# Swapping side chains on a nanobody against an acyl carrier protein

The target was an acyl carrier protein family member from an unclassified Burkholderia. The binder was a nanobody (VHH), numbered sequentially along its chain rather than by an antibody scheme.

Target sequence: MENGIAEKNAFVAKVIGILEHIMAHKELDIHIEPDTPLFDSRILDSVTFVEFITALEVELDVSVPDQKMSTQFFATPAHIGEHFGN

Starting binder: QVQLQESGGGLVQAGGSLRLSCAASGNVSSIIEMGWYRQAPGKEREFVAGIANSMIFYADSVKGRFTISRDNAKNTVYLQMNSLKPEDTAVYYCAAYQRFERGPYWGQGTQVTVSS

This is the structural model for those sequences.
Amino acid sequence: MENGIAEKNAFVAKVIGILEHIMAHKELDIHIEPDTPLFDSRILDSVTFVEFITALEVELDVSVPDQKMSTQFFATPAHIGEHFGN
Amino acid sequence: QVQLQESGGGLVQAGGSLRLSCAASGNVSSIIEMGWYRQAPGKEREFVAGIANSMIFYADSVKGRFTISRDNAKNTVYLQMNSLKPEDTAVYYCAAYQRFERGPYWGQGTQVTVSS
């Protein structure tokens, strides 16, 4: 299994798609990159964080246990890919 | 289901402090975030503060004056409100978000009145 970079990139793209969908529902047409700071930019806040966790668990079949709910794991889409992608 | 019970509201002079409490009971293990909202007369309910594990969120209008904290053993969140202003006058509602549920559960609200 030597395709981990391609699988991580595909996972990160799905994460970005979920985030852009959440932002579009809030009428914000923004572009998100793998290194976009999600909290400083206010993309993730109290409500959107809950929406995002729901989407990760339901749409991407990712487990997010309580002890992984910290800013360092969710700082950027790339960070999310590193901690939850595989 | 989750039940939420707020307490700690009241009347206080500007510059004063109050501490709100919200105890959760029922299916508390599924809660991912708890927080506080407020609604002043004639205004929309607005976010005040939220806590999910170690992640803490504040509205800009209260940052530096309000502190949210949680006692996991008691399934209770607190809102320490310092340097209160008349603009903080509102009914304060506790909210809890559960996994796989769209809306939060709401408490009944507790009145905070800040007099000048």

The site was largely helical. The target's F39, F49, V50 and M69 offered a hydrophobic surface, with polar S46 and charged R42, E57 and D66 around it. All structures and outcomes here were computed, not measured in an assay. Each mutant was made by swapping binder residues in the running best, initially the starting design.

## 1. S54->M

The predicted call on S54->M was reduced binding. Serine, in CDR2, only grazed the target's M69 and S70, and methionine did no more. Meanwhile, binder N53 lost its hydrogen bond to the target's M69 backbone, suggesting that the longer side chain disturbed the loop without adding useful packing.

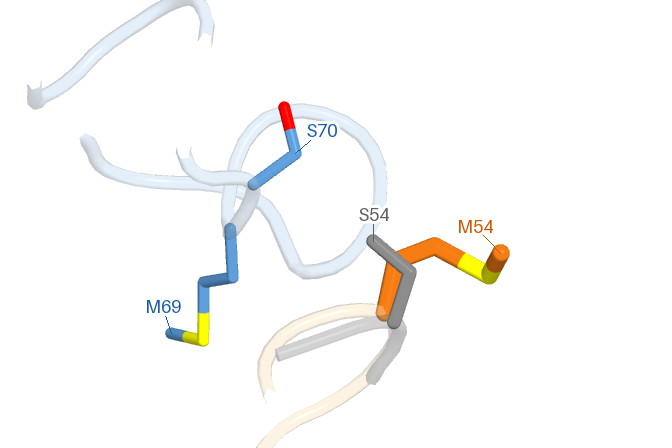
S54->M beside target M69 and S70, with the old side chain gray, the new one orange and target residues blue. These views use one predicted model apiece and draw its polar contacts as dashes; some don't hold up in repeat predictions, and the text doesn't count them.

## 2. I32->L + A52->I + S54->M

Against the running best, I32->L + A52->I + S54->M was predicted to give a far poorer binder. In CDR1, L32 kept target M69 and reached V50. In CDR2, I52 still met target F49, but M54 had no lasting contact. Binder N53 again lost its bond to target M69, and binder F57 came off target F49, perhaps because CDR2 had grown crowded.

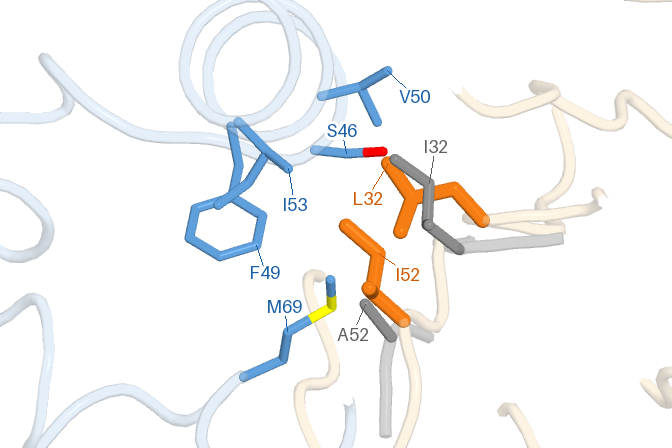
I32->L and A52->I with target S46, F49, V50, I53 and M69.

## 3. S54->M + Y97->F + R99->Q

The binder carrying S54->M + Y97->F + R99->Q was predicted to underperform the running best badly, and could not be placed reliably on the target. In CDR3, Y97 had rested on target V50, while R99 had formed salt bridges with target E57 and D66 and hydrogen-bonded to the V64 backbone. This mutant alone could not apportion the loss.

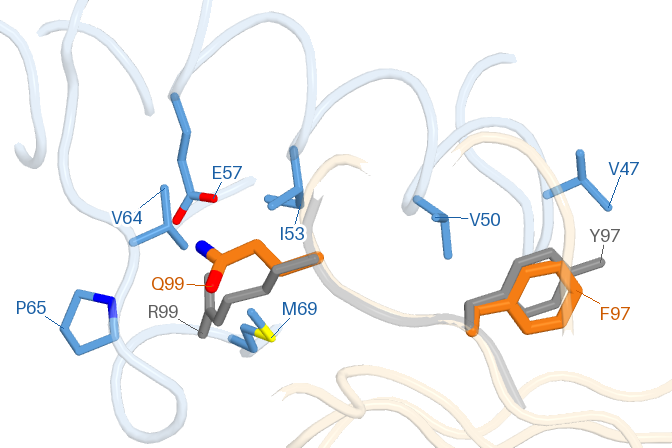
R99->Q and Y97->F, overlaid on the earlier pose, near target V50, E57 and V64.

## 4. R99->Q

For R99->Q alone, the prediction was sharply reduced binding, again with no dependable pose. Glutamine can donate hydrogen bonds, but it is shorter than arginine and neutral. The target's acidic E57 and D66 therefore seemed to favor a long, positively charged partner.

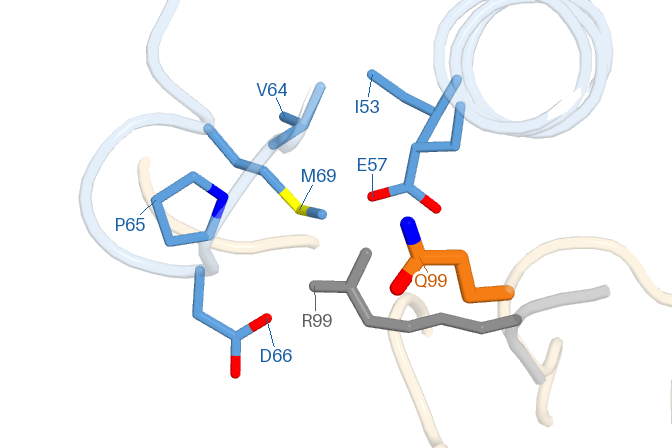
R99->Q, overlaid on the earlier pose, near target E57, V64 and D66.

## 5. E33->L + A52->T + F100->P

E33->L + A52->T + F100->P was predicted to leave a much poorer binder, whose position was uncertain. Leucine could not reproduce the hydrogen bond from E33, in CDR1, to target S46. Threonine added a branch beside target F49, and proline removed the CDR3 ring that had lain on target E57 and V58. Any of these could have mattered.

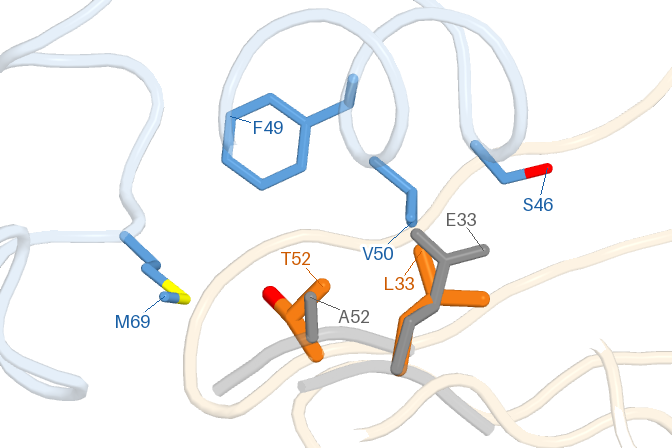
E33->L and A52->T with target S46, F49, V50 and M69.

## 6. I32->D + M55->T + R99->M

With I32->D + M55->T + R99->M, predicted binding fell far below the running best, and no convincing pose emerged. Aspartate put a charge where I32 had touched target M69. Threonine shortened the CDR2 side chain that had covered target F39, F49, M69 and S70. Methionine at 99 was long but uncharged, which may have been damaging enough by itself.

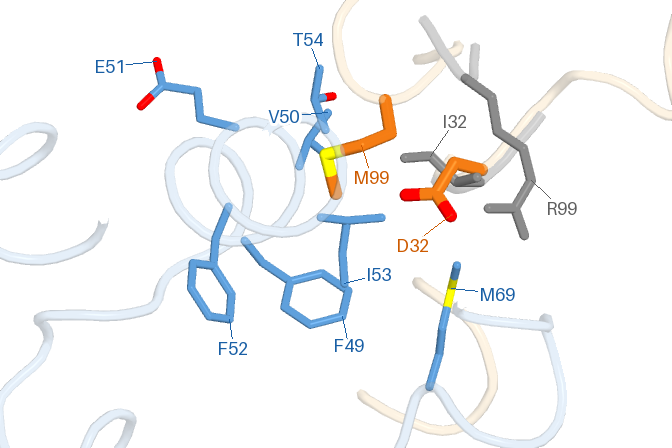
R99->M and I32->D, overlaid on the earlier pose, near target V50, I53, T54 and M69.

## 7. A52->I

Tested singly, A52->I was predicted to reduce binding. Isoleucine kept alanine's contact with target F49 and added M69. However, binder N53 lost its hydrogen bond to the target's M69 backbone, and binder F57 no longer lay against target F49. The extra bulk apparently gained its contact at its neighbors' expense.

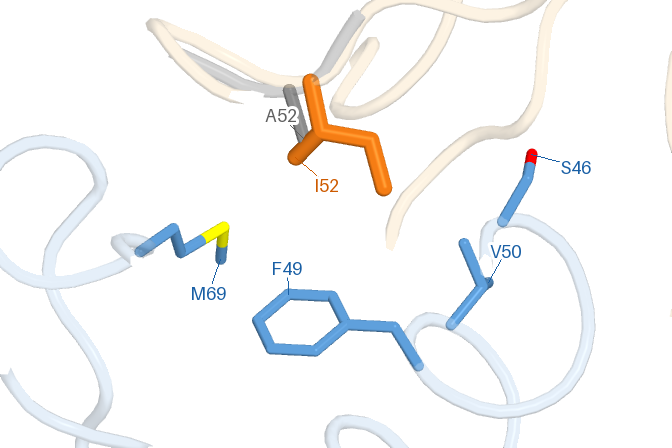
A52->I with target S46, F49, V50 and M69.

## 8. A52->W + N53->Y + M55->F

Relative to the running best, A52->W + N53->Y + M55->F gave a far poorer predicted binder, with no trustworthy placement. A52 and M55 had both met target F49, and N53 had bonded to the target backbone at D66 and M69. Aromatic rings often suit hydrophobic surfaces, but together these probably overfilled the space around CDR2.

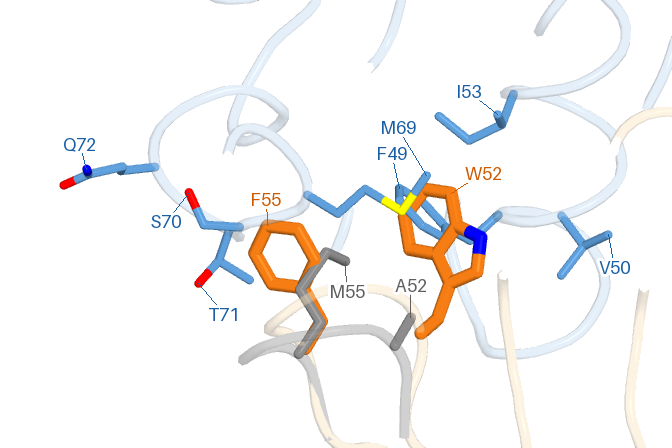
M55->F and A52->W, overlaid on the earlier pose, near target F49, M69, S70 and T71.

## 9. E33->P + M55->N + Y97->W

The mutant carrying E33->P + M55->N + Y97->W trailed far behind in predicted binding, and its pose was unresolved. Proline removed the side chain that bonded to target S46, asparagine brought a polar amide to target F39 and F49, and tryptophan enlarged the ring over target V50. Their separate costs remained unknown.

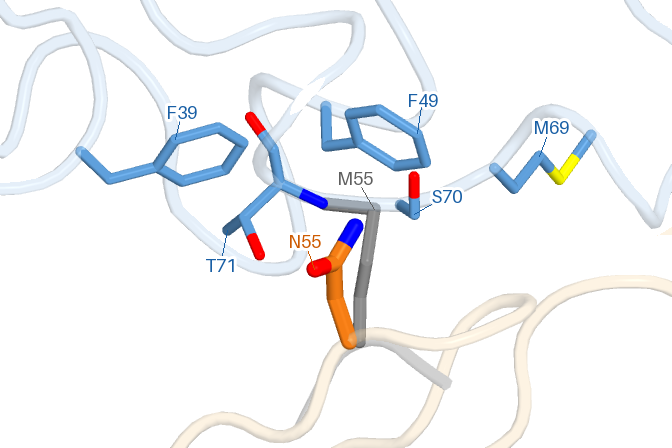
M55->N, overlaid on the earlier pose, near target F39, F49, M69, S70 and T71.

## 10. N53->G

The predicted call on N53->G was greatly enhanced binding, and it became the running best. Asparagine had hydrogen-bonded to the target backbone at D66 and M69, whereas glycine bonded to D66 through its own backbone. Binder S54 now bonded to the target's M69 backbone through both backbone and side chain, and binder I32 reached target I53.

Glycine's small size and flexibility probably let CDR2 settle closer. The gain came even though binder R99 lost its salt bridge with target D66.

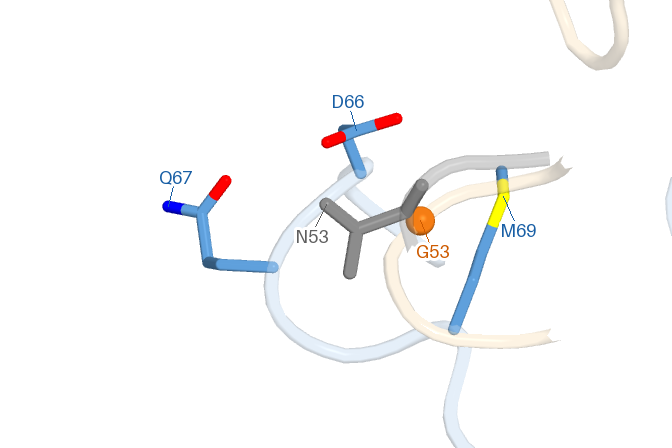
N53->G with target D66, Q67 and M69.

## 11. E33->K + Y97->H + R99->Y

Against the new running best, E33->K + Y97->H + R99->Y was predicted to make a far poorer binder, without a reliable pose. Lysine reversed the charge beside target S46, and histidine offered target V50 a smaller, more polar ring. Tyrosine could not replace R99's remaining salt bridge to target E57, a plausible contributor to the loss.

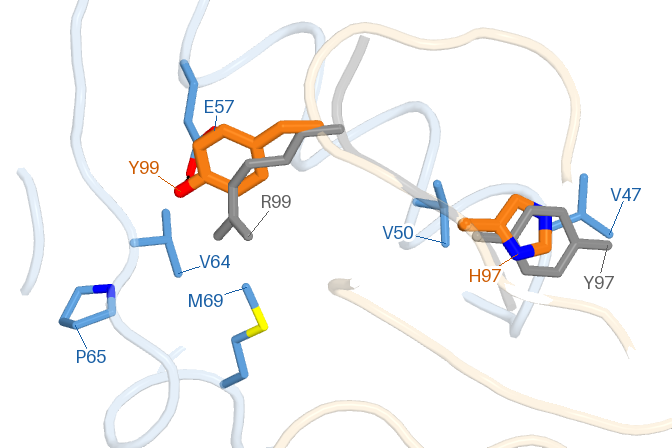
R99->Y and Y97->H with target V47, V50, E57 and V64.

## 12. A52->I

Now alongside G53, A52->I was predicted to underperform the running best by a wide margin. Isoleucine touched target S46 and M69 as well as F49, and binder R99 regained target D66. But binder E33 lost its hydrogen bond to target S46, while binder G53 and framework R70 lost their hydrogen bond and salt bridge, respectively, to target D66. As before, bulk at 52 seemed to displace better interactions nearby.

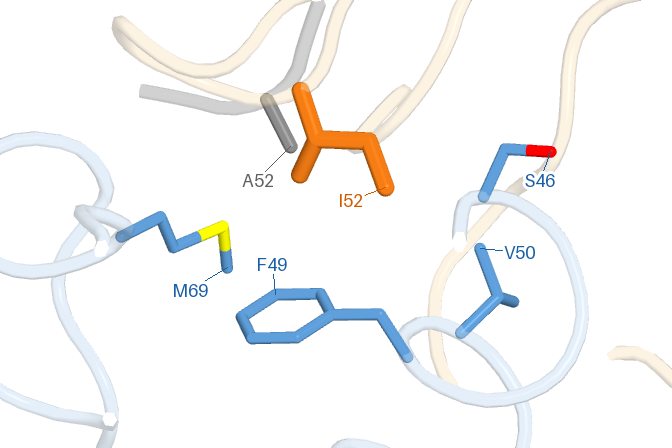
A52->I with target S46, F49, V50 and M69.

## 13. M55->V + G103->R + P104->Y

For M55->V + G103->R + P104->Y, the prediction was enhanced binding, and this mutant became the running best. Valine let go of target M69 but kept methionine's hydrophobic character and its contacts with target F39, F49, S70 and T71. In CDR3, Y104 reached target V47, where proline had made no steady contact. Position 103 stayed clear of the target before and after.

Binder R102 also came to rest on target T54 and hydrogen-bond to it, while binder F100 left target V58. A rearranged CDR3 may have helped, but no swap was tested alone.

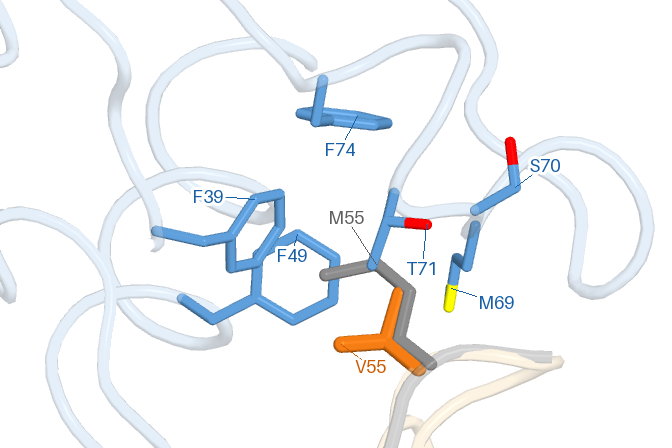
M55->V with target F39, F49, M69, S70 and T71.

## 14. G53->A + F57->A + R99->G

G53->A + F57->A + R99->G was predicted to leave the binder far poorer, with no well-defined pose. G53, by now only brushing target D66 and M69, gained a methyl group. The other swaps stripped away the ring spanning target F39, D45, S46 and F49 and the arginine that engaged target E57 and V64. These large deletions were the likelier causes.

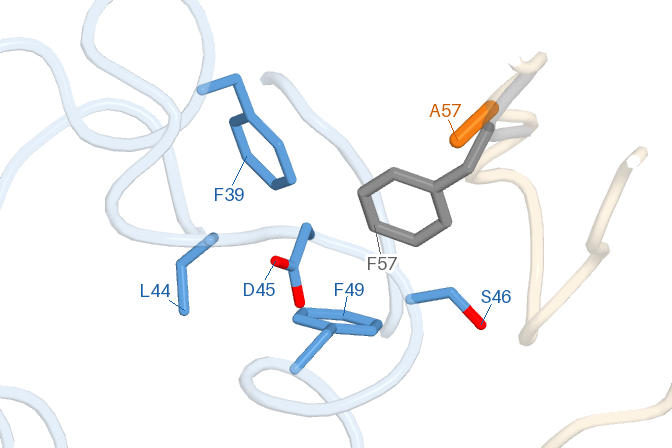
F57->A, overlaid on the earlier pose, near target F39, D45, S46 and F49.

## 15. I32->P + Y97->N + R99->Y

Carrying I32->P + Y97->N + R99->Y, the binder fell well short of the running best in predicted binding and could not be positioned with confidence. I32 had covered target V50, I53 and M69, and Y97 had shared V50. Proline and asparagine probably covered that surface less well, while tyrosine again removed the charge facing target E57.

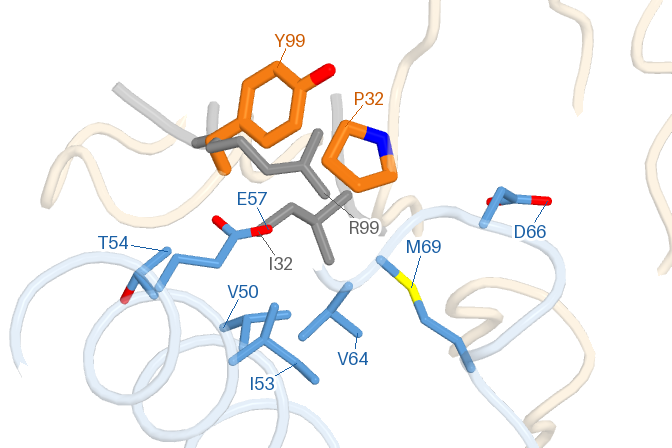
R99->Y and I32->P, overlaid on the earlier pose, near target V50, I53, E57 and M69.

## 16. I32->L + F57->V + R99->Y

The predicted call on I32->L + F57->V + R99->Y was greatly reduced binding, with no credible pose. Leucine was a mild change beside target V50, I53 and M69, but valine lacked the breadth of F57's ring over target F39 and F49. As with every replacement of R99, the missing charge opposite target E57 was a likely factor.

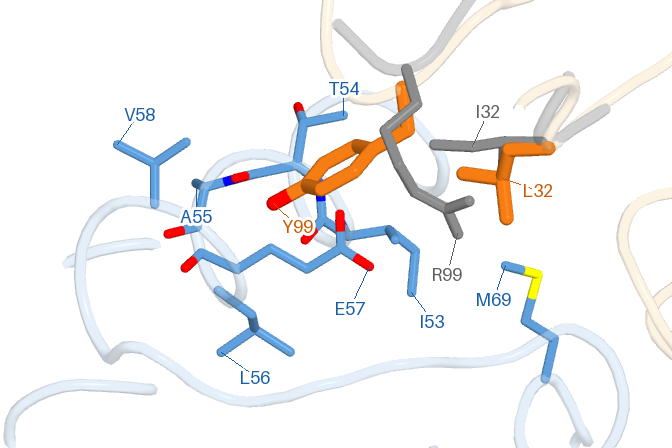
R99->Y and I32->L, overlaid on the earlier pose, near target I53, T54, E57 and M69.

## What this target wants from a binder

The best design was mutant 13, carrying N53->G + M55->V + G103->R + P104->Y. It was predicted to bind far better than the starting design, through a confidently modelled interface.

Final binder: QVQLQESGGGLVQAGGSLRLSCAASGNVSSIIEMGWYRQAPGKEREFVAGIAGSVIFYADSVKGRFTISRDNAKNTVYLQMNSLKPEDTAVYYCAAYQRFERRYYWGQGTQVTVSS

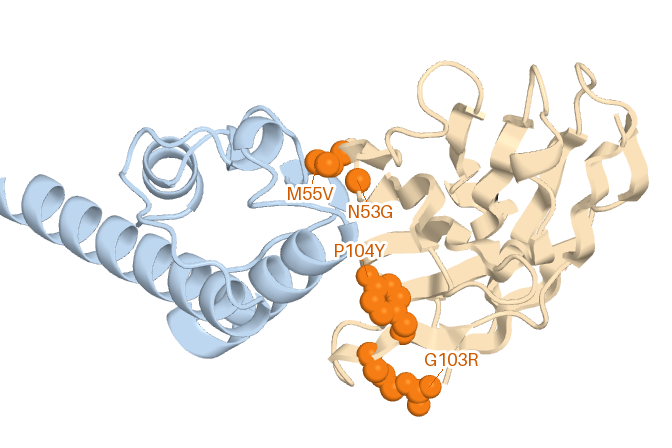
The final complex, with the target pale blue, the binder pale orange and side chains that differ from the start as orange spheres.

The predictions favored a compact CDR2, with alanine at 52, glycine at 53 and serine at 54 bonding to the target's M69 backbone. They also favored arginine at 99, facing target E57 and the V64 backbone. These preferences had the firmest support, because each position was changed alone.

Other features were supported only by contacts and combined swaps. Binder V55 and F57 covered target F39 and F49, binder I32 and Y97 covered target V50, and binder Y104 met target V47, suggesting a need for hydrophobic or aromatic side chains there. Around them, binder E33 and R102 hydrogen-bonded to target S46 and T54, and framework D60 and R70 paired with target R42 and D66.

The predictions argued against enlarging binder positions 52 to 54 or neutralizing 99. They favored keeping the surrounding hydrogen bonds and packing intact over adding bulk simply to touch more of the target.